Designing a minibinder against a Hungatella tail assembly chaperone

A methionine on one of the target's helices lies beneath the first helix of the starting binder, amid a site that also includes a glycine-containing loop and the target's C-terminal helix. The target is a tail assembly chaperone from Hungatella, possibly just one domain of it, and the binder has 72 residues in three helices. All structures and binding outcomes here come from computation, not from measurement.

Target sequence: MNYDLDEENVKVEPSVNGEEAMKKKRAPFAYWNVGGKEHKLKLTTSVICQLEDKYKCNLLNILQNSGGMPPLAIMLSITQGAMKTWEHGVKYTDVQEMFDKYCEEGGTQLSFMTDVLMPIYSVSGFFSEDQQTEMDRKLEEVKDVM

Starting binder: SMPKLIKRIVMLLFTNPNLTEEQFERNFEAFIEDHADELREELGSEEAFREFVKRLHKKAKALFEELKRERQ

Predicted complex (target, then binder):
């Protein structure tokens, strides 16, 4: 199975990626800090459609049907797609090398999923504002253990 | 690292409604292990660490079950 998204036919348009028209104070993008660089991440509609066509299923289902963690190859493919919004030439092998570096810096597949992948989904329109608000409320409730 | 650990757990639960109880417990343990050294240092003792983990597990498990009910 081919997991890379290297082809030039991946359409990356200057889209309304900074639109915070819903008056939310959320970060408009996800970020991956690795190798001393901060990589901005957001999936465009075009890239979402390409990934869903490639995997023949809804991208949210990939996350939710994995029992808590998608295969690494798929996580990196989605991350490559989100990174191409700004780093148009990024190759899948580049992302694999970055992940190796991430692990050298203390990262794990679990931390990548929660700190990088899930935020990609959050900023790319897969969850409603009501869902995000409820998550924030529950986060504050759980923080009471501190 | 306590806020970061808590955020990771909550994020996992909200984005993965199909987790089984076994998967929840395994992921919870993995998150604790990733933060164990920092938590022990922050909390100052093994006893405080174990009590924190027990309290966190109780709250995280309650949230897991609550979200599971809402999605059935």
């Amino acid at each position: 199975m081919n997991y890379d998204l290297d082809e030039e036919n991946v359409k990356v348009e200057p889209s309304v990626n900074g639109e915070e028209a819903m008056k939310k104070k959320r970060a408009p993008f996800a970020y991956w800090n690795v190798g001393g660089k901060e990589h901005k991440l957001k999936l465009t509609t075009s890239v979402i459609c390409q990934l869903e066509d490639k995997y023949k299923c809804n991208l949210l289902n990939i996350l939710q049907n994995s029992g808590g963690m998608p295969p690494l190859a798929i996580m990196l493919s989605i991350t490559q797609g989100a990174m191409k919004t700004w780093e148009h030439g990024v190759k899948y092998t580049d992302v694999q090398e970055m992940f190796d570096k991430y692990c050298e810096e203390g990262g794990t597949q679990l931390s990548f999923m929660t700190d990088v992948l899930m935020p990609i989904y959050s900023v790319s329109g897969f969850f409603s504002e009501d869902q995000q608000t409820e998550m924030d409320r529950k986060l504050e409730e759980v923080k009471d253990v501190m | 690292s306590m806020p970061k650990l808590i955020k990771r757990i909550v994020m996992l639960l909200f984005t993965n409604p199909n987790l089984t109880e076994e998967q929840f417990e395994r992921n919870f343990e993995a998150f604790i292990e990733d933060h164990a050294d920092e938590l022990r240092e922050e909390l100052g003792s093994e006893e405080a660490f174990r009590e924190f983990v027990k309290r966190l597990h109780k709250k995280a498990k309650a949230l897991f079950e609550e979200l599971k009910r809402e999605r059935q």

The central methionine is the target's Met118. Each step substitutes binder residues in the incumbent, the best design so far, and is judged against it.

1. What does Asp34Glu do in helix 2, where the aspartate only grazes the target's Thr108 and Leu110? Prediction: The design ranks better and becomes the incumbent. Glu34 hydrogen-bonds to Thr108, probably because the extra methylene brings its carboxylate within reach of the hydroxyl.

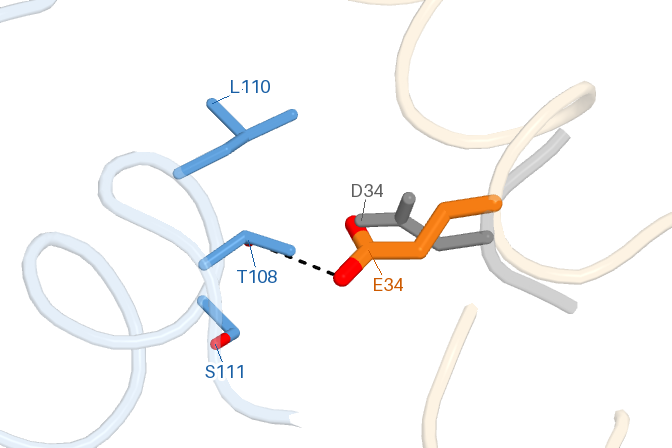
Asp34Glu near Thr108, Leu110 and Ser111, with the old side chain gray, the new one orange and target residues blue. Here and below, any dashes link polar atoms that lie close in one sampled model; a bond that most other predictions lack is treated as absent in the text.

2. Thr15, in helix 1, rests against the target's Met118 and Phe127. How does Thr15Phe fare? Prediction: Predicted affinity increases, and the substitution is kept. Phe15 retains both neighbors and reaches the target's Leu63 too. A large nonpolar ring likely fills this hydrophobic patch more fully than a small, partly polar threonine.

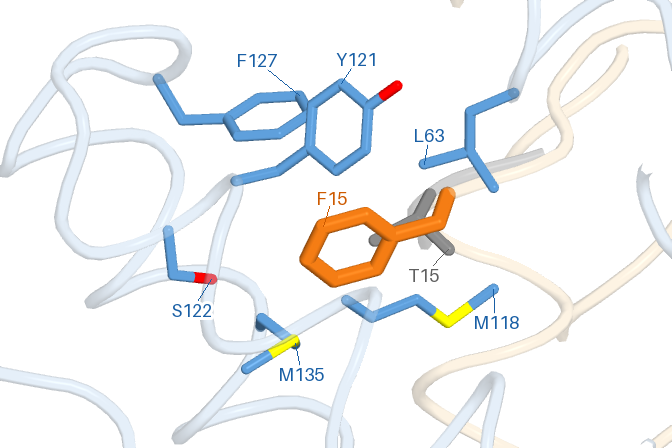
Thr15Phe with the target's Leu63, Met118, Tyr121 and Phe127.

3. Arg55, in helix 3, lies against the target's Val145 and hydrogen-bonds to its backbone. What follows from Arg55Lys? Prediction: The ranking is about the same, so arginine stays. Lysine loses the hydrogen bond and hardly meets Val145, which suggests that this contact at the edge of the site contributes little.

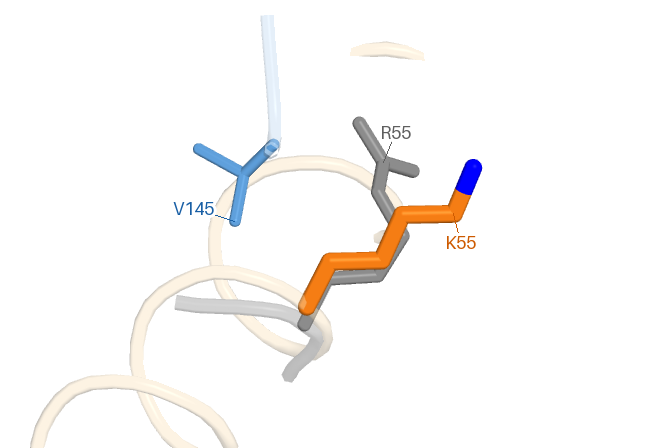
Arg55Lys beside the target's Val145.

4. Glu66, in helix 3, forms a salt bridge with the target's Lys138 but sits near its like-charged Glu134 and Glu141. What happens on reversing the charge with Glu66Arg? Prediction: The modelled interaction gets weaker, and glutamate remains. Arg66 pairs with Glu141 but now lies close to the positive Lys138. Of the available salt bridges, the one to Lys138 may be the more valuable.

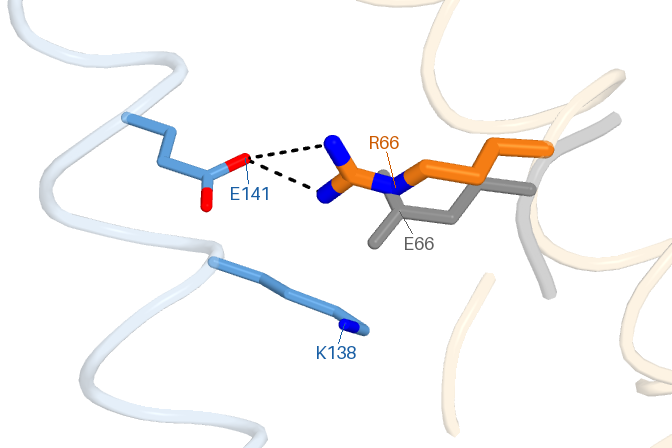
Glu66Arg with the target's Lys138 and Glu141.

5. Leu12, in helix 1, skims the target's Gly68, Met113 and Met118, while Asn27, in helix 2, skims its Gly67, Gly68 and Leu110. What comes of Leu12Phe/Asn27Phe? Prediction: The variant is expected to be a stronger binder and takes over as incumbent. Phe12 settles against Gly68 and Met113, and Phe27 against the target's Gly68, Met69 and Leu110. Glycine leaves its backbone open to a flat ring, and the nonpolar neighbors plausibly help, though neither substitution can be credited alone.

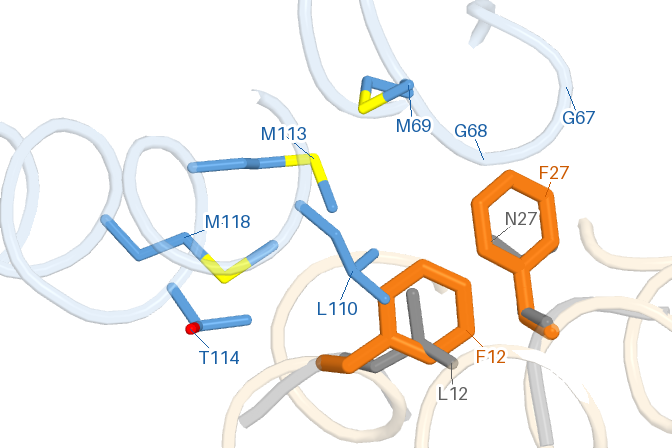
Leu12Phe/Asn27Phe with the target's Gly68, Met69, Leu110 and Met113.

6. In helix 2, Gln23 contacts the target's Gly67, and Phe27 covers its Gly68, Met69 and Leu110. What if the ring changes places, through Gln23Phe/Phe27Ile? Prediction: This pair ranks worse and is dropped. Phe23 lies over both glycines, but Ile27 keeps only Leu110. The lost reach from position 27 is a possible cause, although the paired change leaves that open.

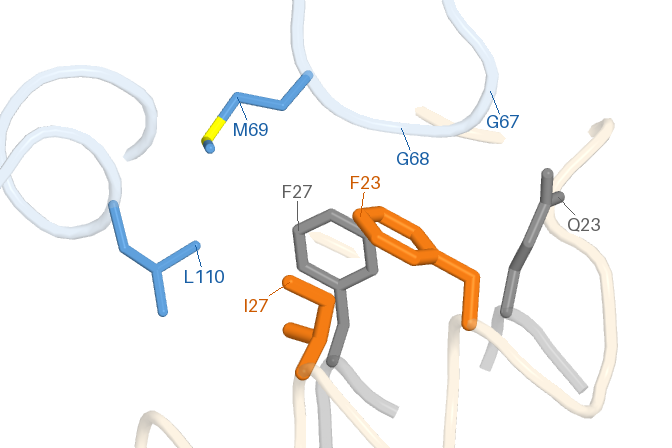
Gln23Phe/Phe27Ile with the target's Gly67, Gly68, Met69 and Leu110.

7. How does Gln23Ile alone perform, replacing the glutamine that meets the target's Gly67? Prediction: Predicted affinity is essentially unchanged, and the incumbent stands. Isoleucine touches the same glycine, so a more hydrophobic side chain apparently finds nothing extra to bury here.

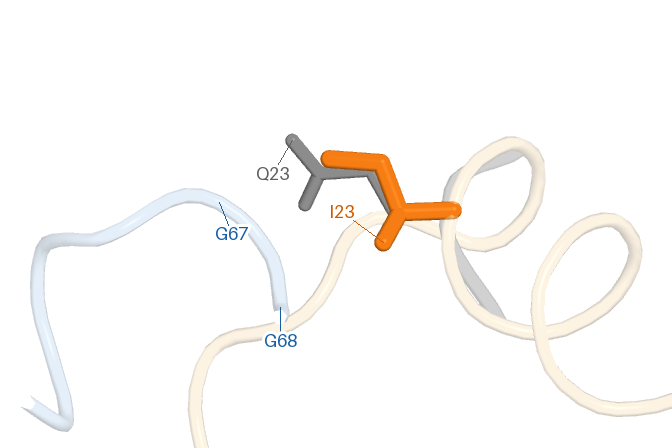
Gln23Ile beside the target's Gly67 and Gly68.

8. Val10, in helix 1, nestles against the target's Leu139 and Val142. What is the effect of Val10Tyr? Prediction: The design ranks about level, and valine is retained. Tyrosine adds contact with the target's Lys138, while the target's Met146 trades the start of binder helix 1 for helix 3. The gains and losses may simply cancel.

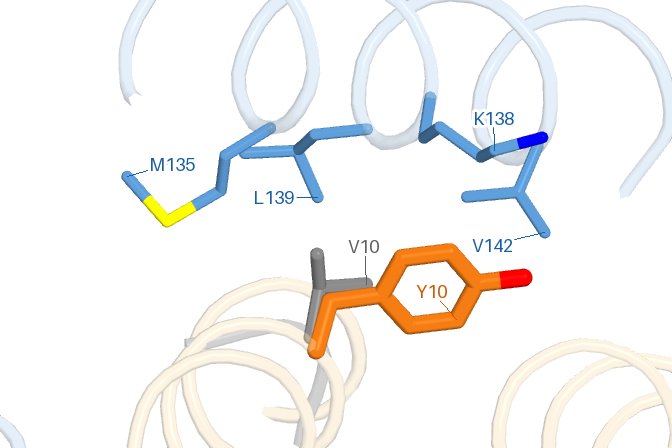
Val10Tyr with the target's Lys138, Leu139 and Val142.

9. Met11, in helix 1, spans the target's Met118, Pro119 and Met135. Where does Met11Ile leave the design? Prediction: The modelled interaction holds roughly steady, and methionine stays. The shorter, branched isoleucine keeps only Met118. The contacts do not explain why that loss costs so little.

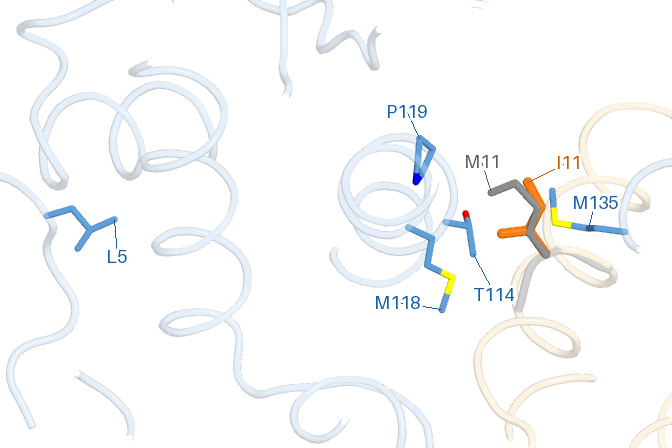
Met11Ile with the target's Met118, Pro119 and Met135.

10. Glu34 hydrogen-bonds to the target's Thr108 and leans on its Leu110. What does Glu34Arg bring? Prediction: Predicted affinity decreases, so the substitution is discarded. Arginine hydrogen-bonds instead to the target's Ser111 and Gly106 backbone, and binder Phe27 loses the target's Gly68 and Met69. The new bonds seem not to repay the disturbed packing.

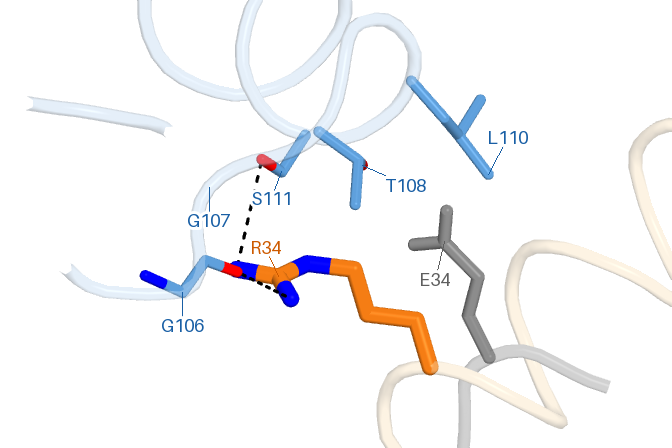
Glu34Arg with the target's Gly106, Thr108, Leu110 and Ser111.

11. Leu19, in the loop after helix 1, only brushes the target's Gly67 and Gly68. How does Leu19Phe compare? Prediction: A weaker binder is expected, and leucine remains. The ring does lie against both glycines, but binder Asn18 loses its hydrogen bond to the target's Asn65, and Gln23 leaves Gly67. The added bulk may displace useful neighbors.

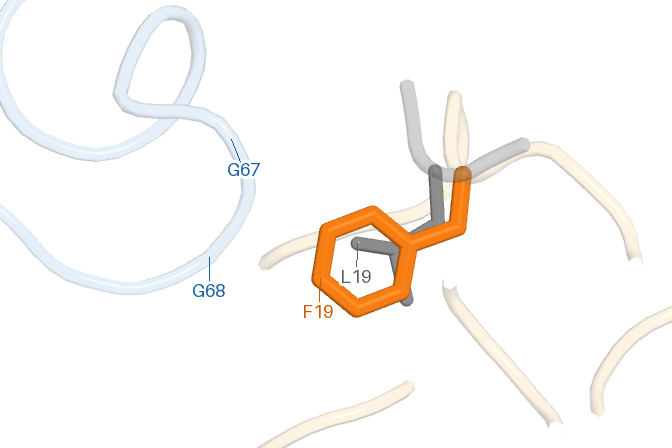
Leu19Phe beside the target's Gly67 and Gly68.

12. Leu56, in helix 3, makes glancing contact with the target's Val142 and Val145. What results from Leu56Tyr? Prediction: It ranks worse than the incumbent, which stays. Tyr56 meets the target's Val142 and Met146, but binder Pro3, Met11 and Phe52 lose Met146, Met135 and Val145, respectively. The larger side chain perhaps nudges the target's last helix out of its fit.

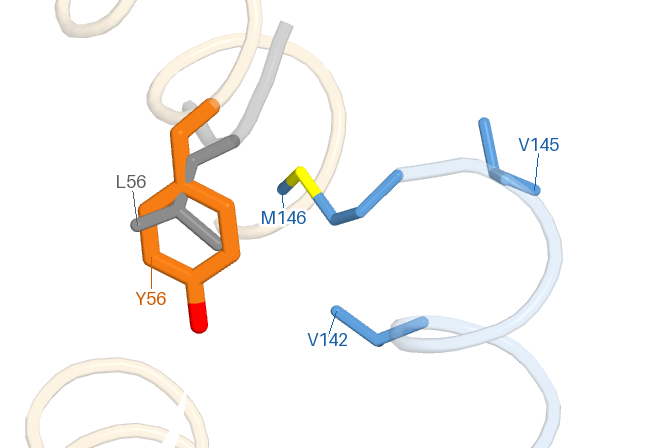
Leu56Tyr with the target's Val142, Val145 and Met146.

13. In helix 1, Arg8 touches the target's Ser111 and Thr114 and forms a salt bridge with its Asp115, while Phe12 lies on the target's Gly68 and Met113. What do we get from Arg8Val/Phe12Trp? Prediction: The modelled interaction weakens, and neither change is kept. Trp12 adds Met118 and a hydrogen bond to the Gly68 backbone, but Val8 retains only Thr114. The missing salt bridge could be responsible, as could the bulk of tryptophan.

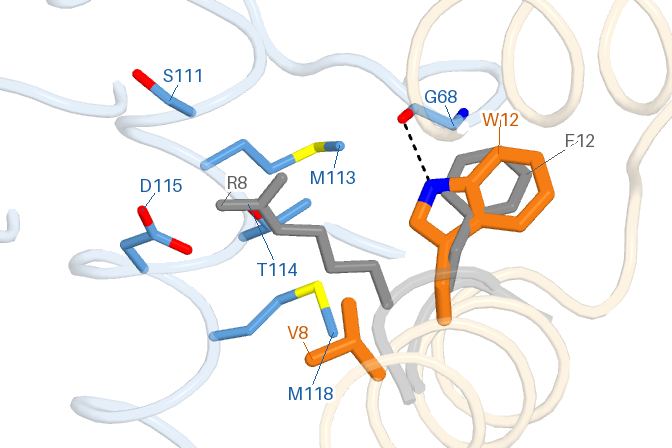
Arg8Val/Phe12Trp with the target's Gly68, Met113, Thr114, Asp115 and Met118.

14. Phe14, in helix 1, sits against the target's Phe127, Gln131 and Met135. Glu70, in helix 3, forms a salt bridge with the target's Lys138, near its like-charged Glu134. How does Phe14Pro/Glu70Tyr turn out? Prediction: Predicted affinity falls sharply, and the pair is rejected. Pro14 keeps only Met135, Tyr70 finds no lasting partner, and binder Met11 loses the target's Met118 and Pro119. Proline removes the ring and may distort the helix, but the lost salt bridge could also matter.

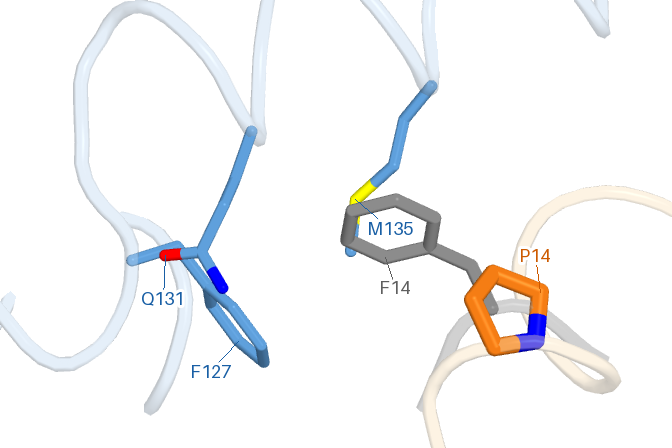
Phe14Pro with the target's Phe127, Gln131 and Met135.

15. Phe31, in helix 2, rests on the target's Leu110 and Thr114. What difference does Phe31Leu make? Prediction: The design ranks far worse, so phenylalanine stays. Leucine keeps Leu110 but no longer reaches Thr114, and new contacts elsewhere do not compensate. Being hydrophobic is apparently not enough here, and the ring's size and shape likely matter.

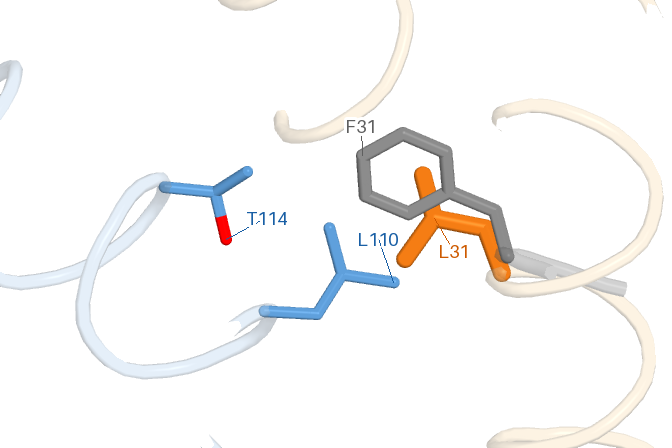
Phe31Leu with the target's Leu110 and Thr114.

16. Lys7, in helix 1, lies along the target's Leu139, and Glu34 engages its Thr108 and Leu110. What is the outcome of Lys7Met/Glu34Ser? Prediction: The variant is expected to be a much weaker binder and is set aside. Met7 preserves the Leu139 contact, whereas Ser34 loses the Thr108 hydrogen bond and scarcely reaches Leu110. A need for length at position 34 would agree with step 1, though a cost from Lys7Met cannot be excluded.

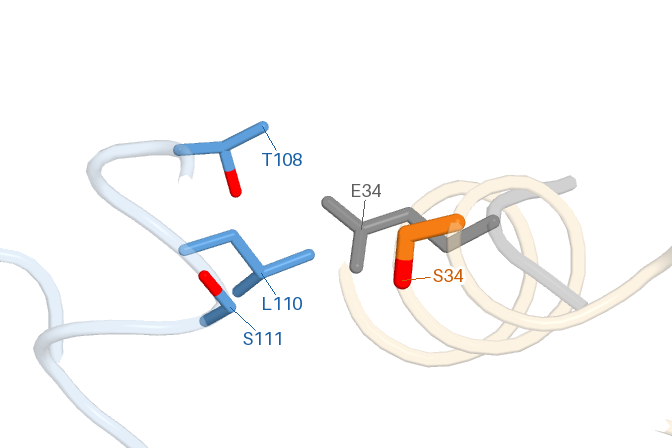
Glu34Ser with the target's Thr108, Leu110 and Ser111.

17. What happens when Gln23Ala trims the side chain that meets the target's Gly67? Prediction: The ranking hardly moves, and glutamine is retained. Alanine nearly loses contact with Gly67, which suggests, together with step 7, that this contact adds little.

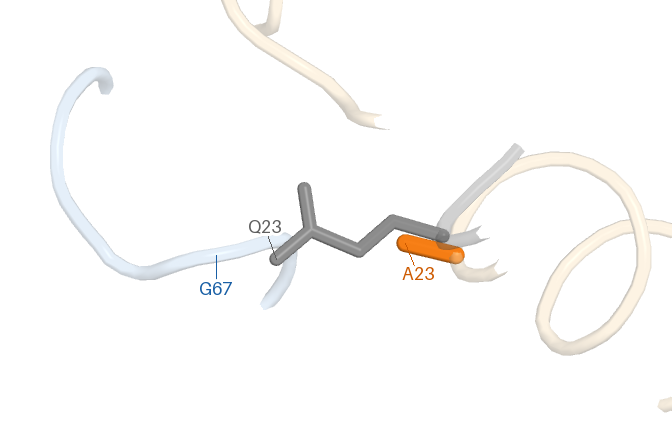
Gln23Ala beside the target's Gly67.

The best design overall is the incumbent from step 5, carrying Leu12Phe/Thr15Phe/Asn27Phe/Asp34Glu. It ranks far better than the start, and its interface is predicted with confidence.

Final binder: SMPKLIKRIVMFLFFNPNLTEEQFERFFEAFIEEHADELREELGSEEAFREFVKRLHKKAKALFEELKRERQ

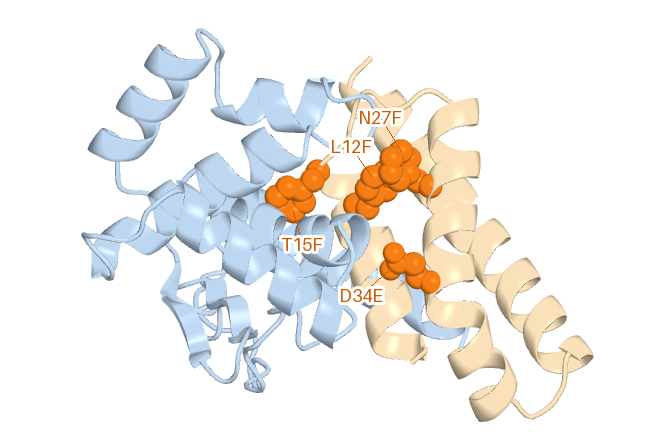
The final complex, with the target pale blue, the binder pale orange and side chains that differ from the start as orange spheres.

For this target, the predictions favor an aromatic center. The clearest cases are binder Phe15, against the target's Leu63, Met118 and Phe127, and binder Phe31, against its Leu110 and Thr114. Phe12 and Phe27 are favored as a pair around the target's Gly68, and Phe14 is worth keeping beside its Phe127 and Met135, though it was never changed alone.

Around that center, the predictions favor glutamate at binder position 34, long enough to reach the target's Thr108, and at position 66, facing its Lys138. Evidence for the salt bridges from binder Arg8 and Glu70 comes only from paired substitutions. Binder positions 10, 11, 23 and 55 tolerate the single replacements tried, without gain.

The changes to avoid are reversing the charge at binder position 34 or 66, shrinking Phe31, adding rings at 19 or 56 and, probably, putting proline into helix 1. New contacts appear to pay only when the important existing ones stay in place.